# Varying a nanobody against a Bacteroidota nucleotidyltransferase domain

The target was a polymerase beta nucleotidyltransferase domain-containing protein from Bacteroidota, or possibly one domain of it: MKLTLEQIDQIKIFFSDKPVKKVYLFGSYARGEANENSDVDLLIDWDYSRIIGLDYVFWWEEIKELLHKDVDFVSLKYVSPLIENYVNEDKILIYEA

The starting binder was a nanobody (VHH) of 123 residues: QVQLQESGGGLVQPGGSLRLSCAASGFSSDYYVDIWVRQAPGEGREWVSGIDSGDGSTYYADSVKGRFTIARDNVKNTLYLLMDSLKSDDTAVYYCARIDFDVYTSGKETVSWGQGTQVTVSS

A model of the two together, with the target as the first chain:
């Protein structure tokens, strides 16, 4: 299963007022292999020059509530070499500032 | 996953001081941000202060700058919030949180929350 167009639009709107450069979908939802219990995997290119304060501690819960799914944030800065090929193979750009 | 336990809340007069503690136990990576968050009655949660495990950078909300001090004891694995010049507006449940960046395995960001400690500033 894949994310619906409505769910993708919800993600775009959610990040539109956040300090991000790009947001990618990856993992089972990007591959079309997800089920109802699958996590939504988001790879985030944060704009560290625009980060002021610590509001992002709340964003994980907010997007989970928005989508009614577990959501994983992975910061692009911290992608390890061990998983880099996995992420790059299936990532889909869903938001760009 | 890390477990967090707050303590040190209580009743204090305006202008008074308190020190909050947050003891951390369990597994965490080398890179995380520890955060104090508060929730006043009938309001949403707001971040108050934070400290980065890597470079030790500290963060303060404008409402507490100059009055509150965050500190971390890495030996005791304990986070502190030193609150001075307390006002009635500081009355809230105070939570500690940790954002853990799992850079070596999944790459996942994990947020852990304590259960909160009540601070009451009675005018």
């Amino acid at each position: 299963m894949k994310l619906t167009l409505e769910q993708i639009d919800q993600i775009k709107i959610f990040f539109s007022d956040k300090p991000v450069k790009k947001v990618y979908l990856f993992g089972s939802y990007a591959r079309g292999e997800a089920n109802e219990n699958s996590d939504v995997d988001l790879l985030i290119d944060w704009d560290y020059s625009r980060i002021i304060g610590l509001d992002y501690v709340f964003w994980w819960e907010e997007i989970k509530e928005l989508l009614h799914k577990d959501v994983d944030f992975v910061s692009l800065k911290y992608v390890s070499p061990l998983i880099e090929n996995y992420v790059n193979e299936d990532k889909i750009l869903i938001y760009e500032a | 996953q890390v477990q967090l336990q707050e303590s040190g809340g209580g009743l204090v007069q305006p202008g008074g001081s308190l020190r909050l503690s947050c003891a951390a136990s369990g597994f965490s990576s080398d890179y995380y941000v520890d955060i104090w968050v508060r929730q006043a009655p009938g309001e949403g949660r707001e971040w108050v202060s934070g400290i980065d495990s890597g470079d030790g950078s500290t963060y303060y909300a404008d409402s507490v700058k100059g009055r509150f001090t965050i500190a971390r004891d890495n030996v005791k694995n304990t986070l502190y919030l030193l609150m001075d010049s307390l006002k009635s507006d500081d009355t809230a449940v105070y939570y500690c949180a940790r954002i853990d960046f799992d850079v070596y395995t999944s790459g996942k960001e994990t947020v852990s929350w304590g259960q909160g400690t009540q601070v009451t500033v009675s005018s």

Residues are numbered sequentially along each chain, without an antibody numbering scheme. Every structure and every effect on binding described here came from computation, and none was measured in an experiment.

The site had two main parts. One ran from target Gly53 and Leu54, in a loop, into a helix bearing Tyr56, Val57, Phe58 and Glu61. The binder covered this largely hydrophobic patch with framework residues Val37, Arg45, Trp47 and Trp113, along with Ile35, Tyr59 and Ile99 from its variable loops CDR1, CDR2 and CDR3. The other part comprised the target strand from Asp72 to Ser75 and nearby Tyr78, and was met mostly by CDR3. Each trial added a mutation to the baseline, meaning the best design up to that point, and was compared with it.

Trial 1. The CDR3 mutation p.Ser106Val was predicted to be tolerated, with little change either way. Serine had only grazed target Ile83, whereas valine packed against it. Two branched hydrocarbon side chains are a natural match, but the added contact brought no clear benefit, and the baseline kept Ser106.

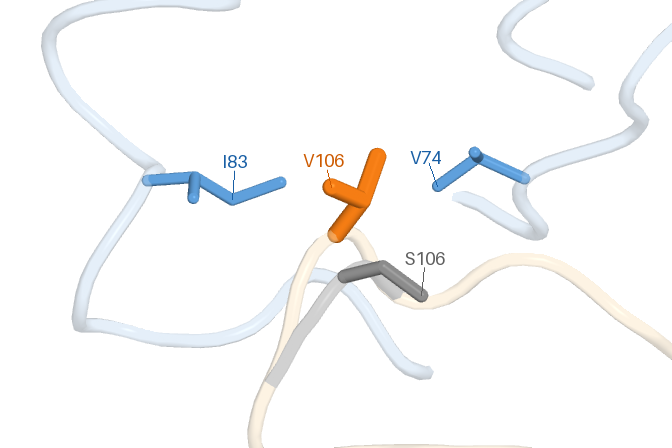
The p.Ser106Val mutation, with the old side chain in gray, the new one in orange, and target Val74 and Ile83 in blue. These views use one predicted model apiece and draw its polar contacts as dashes; some don't hold up in repeat predictions, and the text doesn't count them.

Trial 2. With p.Gly50Ile in CDR2, computed binding went down sharply. Glycine had made glancing contact with target Leu54, and the isoleucine variant could not be placed reliably on the target. Glycine has no side chain, so it may have left room for Leu54 to settle among binder Ile35, Trp47 and Tyr59.

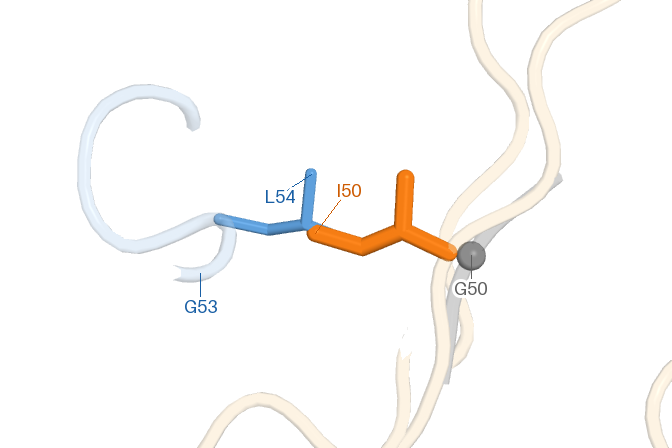
The p.Gly50Ile variant laid onto the baseline pose, with target Gly53 and Leu54.

Trial 3. In CDR3, p.Glu109Arg was predicted to be severely damaging. Glutamate had lain against the target strand, packing on Phe73, sharing a backbone hydrogen bond with it and forming another hydrogen bond to Ser75. Arginine gave no dependable pose to inspect. Its reversed charge and greater length were both plausible causes, and Glu109 stayed.

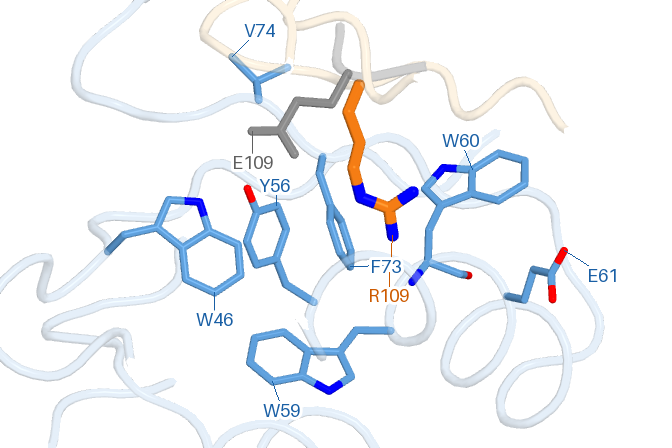
The p.Glu109Arg variant laid onto the baseline pose, with target Trp46, Tyr56, Trp59, Trp60, Glu61, Phe73 and Val74.

Trial 4. The CDR2 mutation p.Gly50Arg left the nanobody far less likely to bind, by the model. No convincing arrangement of the complex emerged, and the mutation was dropped. A long, charged side chain would probably be hard to accommodate where glycine had just brushed the hydrophobic target Leu54.

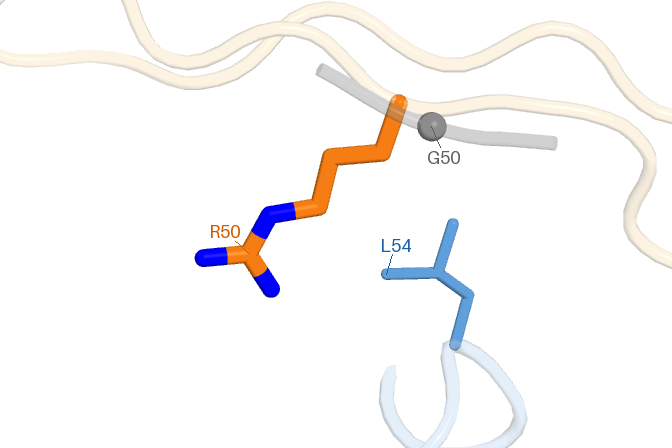
The p.Gly50Arg mutation beside target Leu54.

Trial 5. At the start of CDR3, p.Ile99Lys was predicted to be advantageous. Isoleucine had rested against both Tyr56 and Val57 on the target helix, while lysine kept only Tyr56. Lysine can lay its hydrocarbon stem along an aromatic ring and leave its charged tip in water. Elsewhere, binder Glu109 exchanged its hydrogen bond to target Ser75 for one to target Trp46, so the benefit may have been indirect. Lys99 entered the baseline.

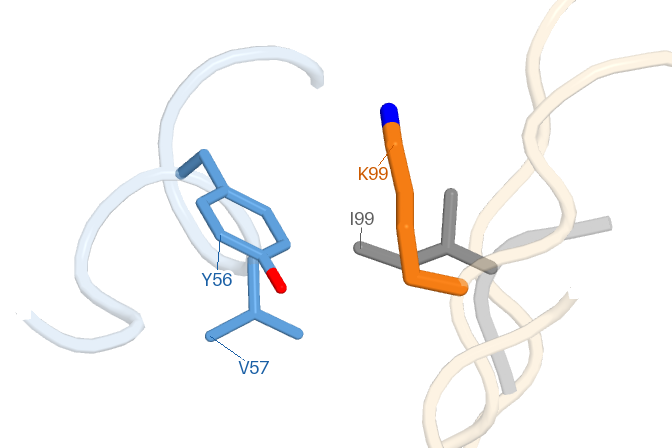
The p.Ile99Lys mutation with target Tyr56 and Val57.

Trial 6. The variant carrying p.Glu109Gln was predicted to bind far worse. Glutamine formed a hydrogen bond to target Ser75, but lost glutamate's bond to Trp46 as well as its packing and backbone bond with Phe73. Because the two side chains are nearly the same size, the result suggested that the carboxylate itself mattered, perhaps because both of its oxygens can accept hydrogen bonds.

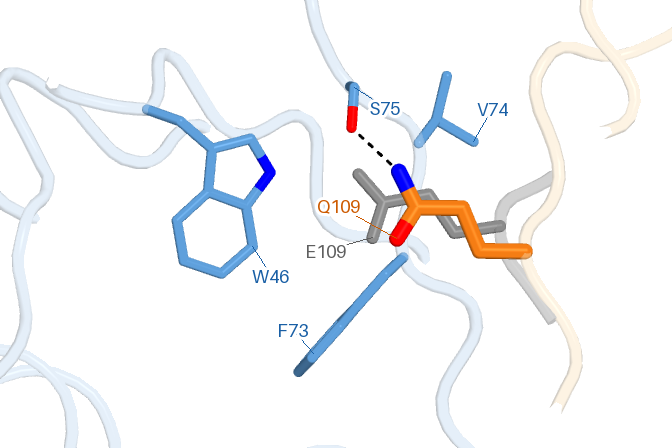
The p.Glu109Gln mutation with target Trp46, Phe73, Val74 and Ser75.

Trial 7. Near the end of CDR3, p.Val111Ile was predicted to destabilize the complex. Isoleucine preserved valine's contact with target Val57 and also reached Trp60, while binder Glu109 gained a hydrogen bond to target Ser75. These added contacts did not explain the decline, although the extra carbon may have fitted awkwardly against the helix. Val111 was retained.

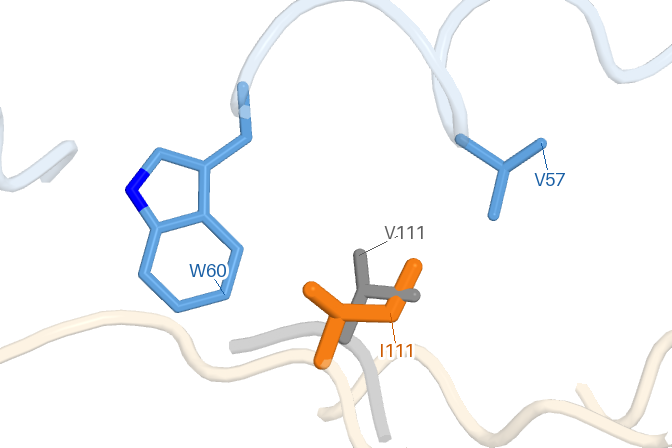
The p.Val111Ile mutation with target Val57 and Trp60.

Trial 8. After p.Glu109Ile, computed binding went down by a wide margin. The backbone hydrogen bond with target Phe73 survived, but the packing on that residue and the bond to target Trp46 disappeared. Isoleucine's side chain cannot form hydrogen bonds, and backbone pairing alone was apparently not enough here.

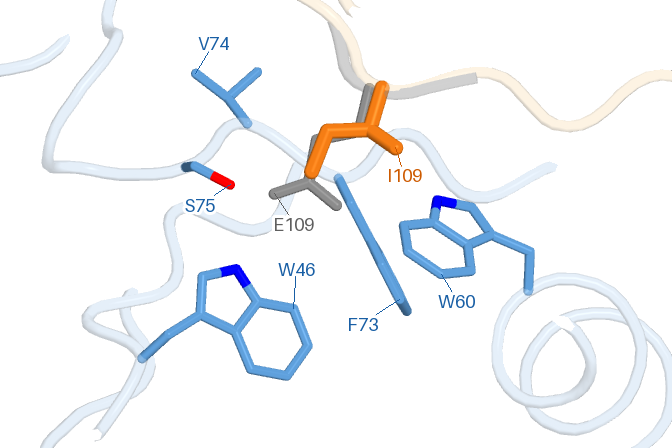
The p.Glu109Ile mutation among target Trp46, Trp60, Phe73, Val74 and Ser75.

Trial 9. The mutation p.Glu109Asn was predicted to destabilize the complex greatly. The binder shifted, and asparagine lay against target Trp60 instead of engaging Trp46 and Phe73. Binder Val103 and Tyr104 picked up contacts with target Val74 and Ile83, respectively, but the salt bridge from binder Lys108 to target Asp72 broke. Shorter and uncharged, asparagine probably could not hold the loop as glutamate had. The baseline was unchanged.

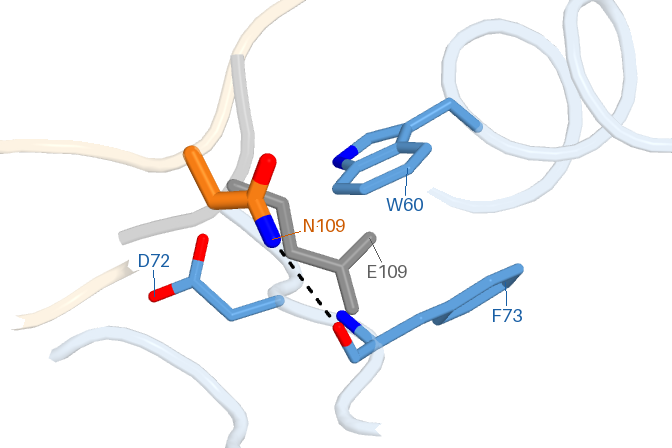
The p.Glu109Asn mutation with target Trp60, Asp72 and Phe73, the old binder laid onto the new pose.

Trial 10. With p.Thr105Ala in the middle of CDR3, computed binding went up. Neither residue made much contact: threonine skimmed target Leu82, and alanine skimmed Ser80. The gains lay elsewhere, as binder Ser106 and Gly107 formed backbone hydrogen bonds with target Ser80 and Ser75, respectively, and binder Tyr31 packed against target Tyr78. Threonine branches close to the backbone and restricts its shape, so alanine may have let the loop fit more closely. Ala105 was carried forward with Lys99.

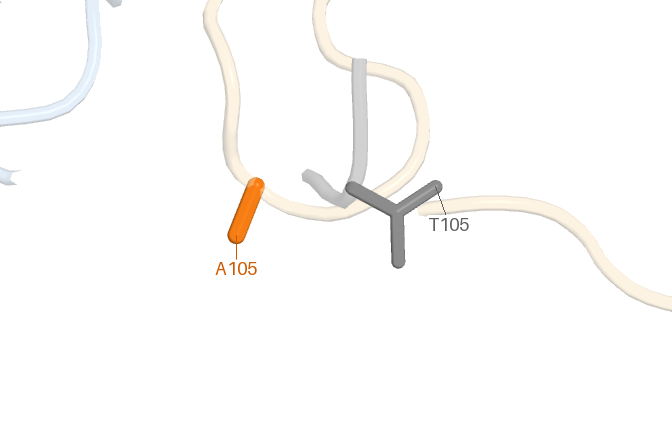
The p.Thr105Ala mutation, with the old binder laid onto the new pose and no target residue near enough to draw.

Trial 11. By the model, p.Glu109His made the nanobody much less likely to bind. In this baseline, glutamate was nestled against target Trp46, Phe73 and Ser75, with hydrogen bonds to the first two. The histidine variant had no reliable placement. A mostly neutral ring was presumably a poor substitute for a flexible acidic side chain.

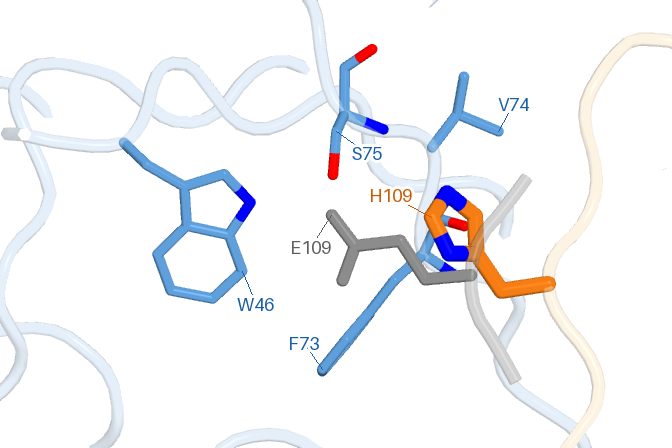
The p.Glu109His mutation with target Trp46, Phe73, Val74 and Ser75.

Trial 12. In CDR1, p.Tyr31Ser left computed binding about the same. Tyrosine had packed against target Tyr78, which serine scarcely reached. Backbone hydrogen bonds from binder Ser106 to target Ser80 and from binder Gly107 to target Tyr78 were also lost. These contacts seemed dispensable in this setting, but with nothing gained the baseline kept Tyr31.

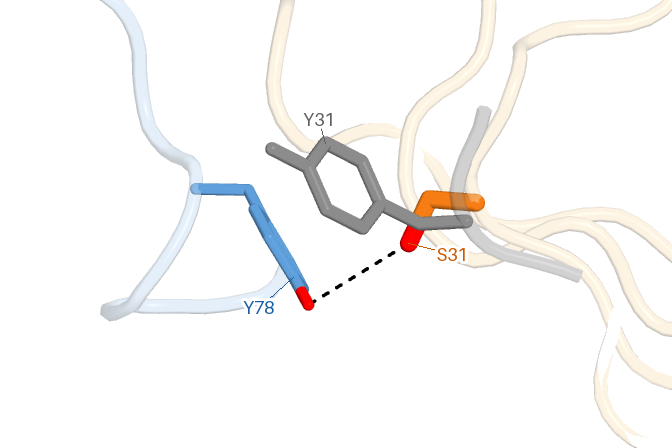
The p.Tyr31Ser mutation beside target Tyr78.

Trial 13. The CDR3 mutation p.Lys99His was predicted to be damaging. Histidine kept lysine's packing on target Tyr56, added a hydrogen bond to it and touched Trp60. Binder Glu109 also gained contacts with target Trp60 and Ser75. However, binder Trp47 lost a hydrogen bond to target Asp55 and its packing on Phe58, and binder Tyr31 came away from target Tyr78. These more distant losses may have outweighed the local gains, and Lys99 stayed.

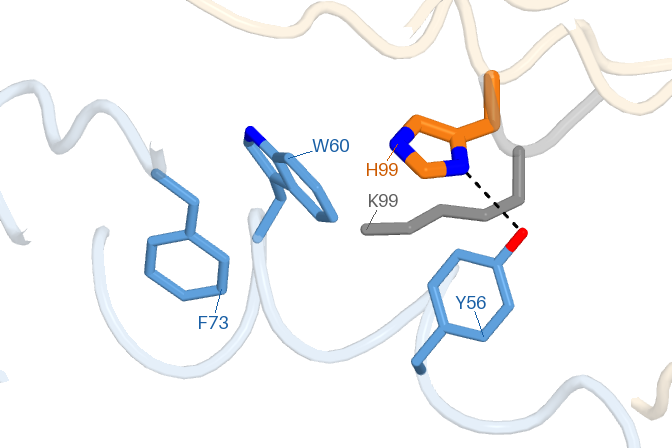
The p.Lys99His mutation with target Tyr56, Trp60 and Phe73.

Trial 14. With p.Gly107Trp in CDR3, the nanobody was predicted to bind worse. Glycine's backbone hydrogen bonds with target Ser75 and Tyr78 gave way to tryptophan packing on Val74 and Ile83. Binder Tyr31 and Asp102 lost contact with target Tyr78, and binder Ser106 lost its backbone bond with target Ser80. The large ring found hydrophobic partners, but apparently at the expense of the loop's close fit. The baseline kept Gly107.

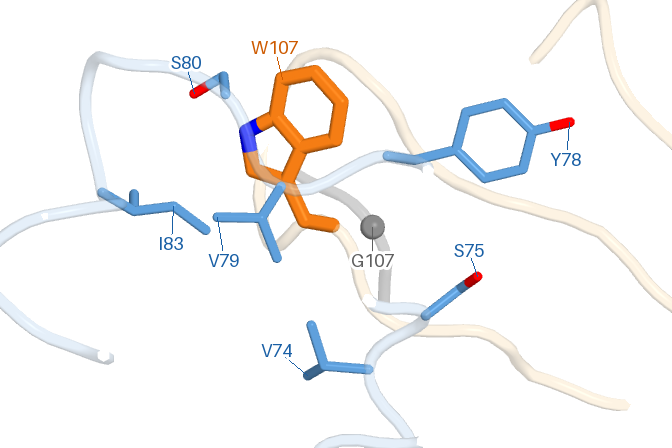
The p.Gly107Trp mutation among target Val74, Ser75, Tyr78, Val79, Ser80 and Ile83.

Trial 15. In CDR2, p.Gly50Lys sent computed binding steeply down. Glycine had sat at the edge of target Leu54, and with lysine there was no trustworthy pose. Since hydrophobic isoleucine had fared as poorly as the charged replacements, lack of space was a likelier explanation than charge alone.

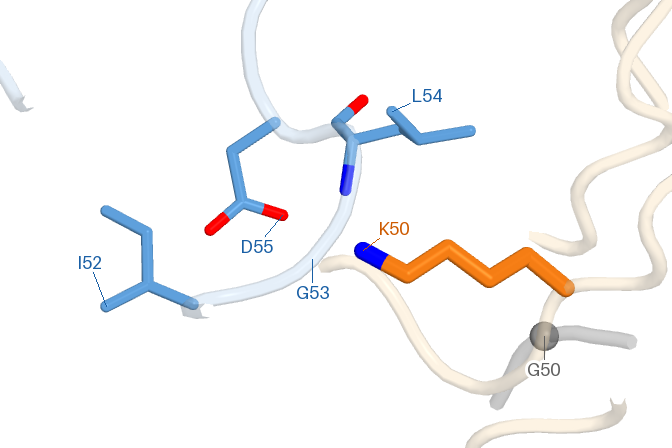
The p.Gly50Lys mutation with target Ile52, Gly53, Leu54 and Asp55.

Trial 16. The mutation p.Glu109Tyr was predicted to be highly damaging. Whereas glutamate had fitted against target Trp46, Phe73 and Ser75, the tyrosine variant could not be positioned with any certainty. Having aromatic neighbors apparently did not make this a good place for another ring, and Glu109 remained.

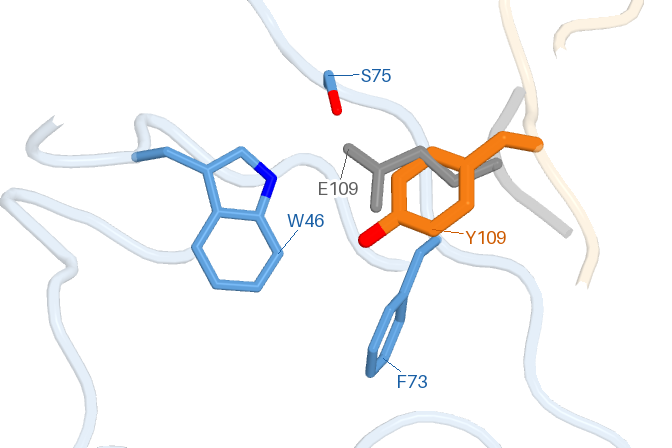
The p.Glu109Tyr mutation with target Trp46, Phe73 and Ser75.

Trial 17. In CDR3, p.Tyr104Gly was predicted to stabilize the complex. Tyrosine had made no consistent contact with the target, while glycine formed a backbone hydrogen bond with target Tyr78. Binder Val103 gained packing on the same residue, and binder Ala105 made a backbone bond with target Ser80. In exchange, binder Tyr31, Trp47 and Phe101 lost their packing on target Tyr78, Phe58 and Tyr56, respectively. Glycine can adopt backbone angles that other residues disfavor, which may have let the loop turn toward the target. Gly104 joined the baseline.

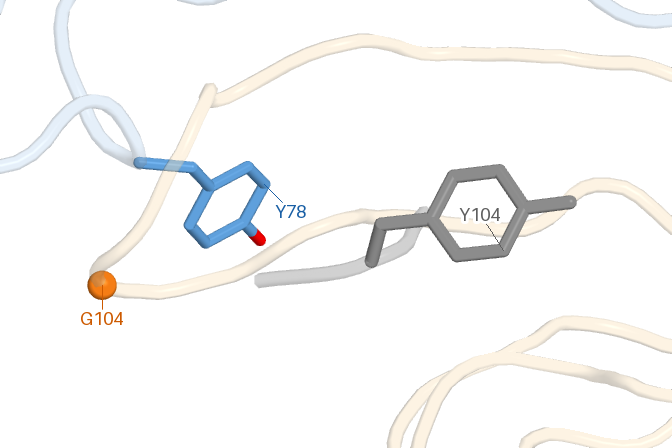
The p.Tyr104Gly mutation beside target Tyr78, with the old binder laid onto the new pose.

The best design overall combined p.Ile99Lys, p.Tyr104Gly and p.Thr105Ala, and was predicted to bind far better than the start. Its sequence was: QVQLQESGGGLVQPGGSLRLSCAASGFSSDYYVDIWVRQAPGEGREWVSGIDSGDGSTYYADSVKGRFTIARDNVKNTLYLLMDSLKSDDTAVYYCARKDFDVGASGKETVSWGQGTQVTVSS

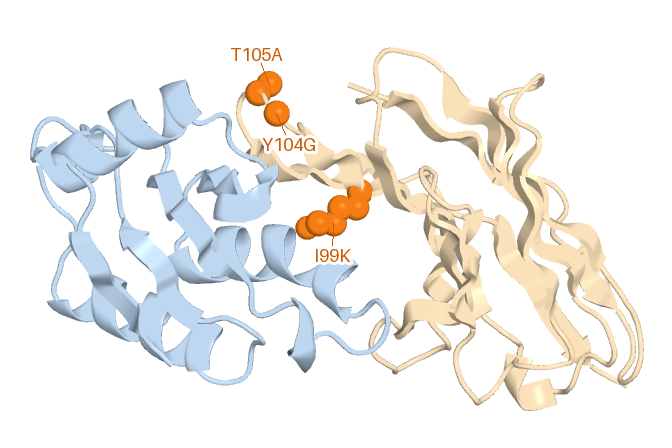
The whole final complex, with the target in pale blue, the binder in pale orange and the side chains that differ from the start as orange spheres.

Against this target, the predictions favored a binder that covered the helical patch with side chains and followed the strand and the residues beyond it with its CDR3 backbone. In the final model, binder Ile35, Val37, Trp47, Tyr59 and Trp113 provided a hydrophobic surface for target Leu54, Val57 and Phe58. Binder Phe101 and Val103 met target Tyr78, while binder Arg45 and Lys108 formed salt bridges with target Glu61 and Asp72. None of these positions was varied, so their individual importance remained untested.

The strongest predicted preferences were for glutamate at binder position 109, facing target Trp46, Phe73 and Ser75, and for glycine at position 50, beside target Leu54. Lysine was favored over isoleucine and histidine at 99, and valine over isoleucine at 111. Small residues were preferred at 104, 105 and 107, where the binder's backbone bonded to target Tyr78, Ser80 and Ser75, whereas positions 31 and 106 each tolerated the substitution tried. The predictions argued against replacing binder Glu109, putting a large side chain at 50, or adding bulk at 107 or 111 simply to gain hydrophobic contact.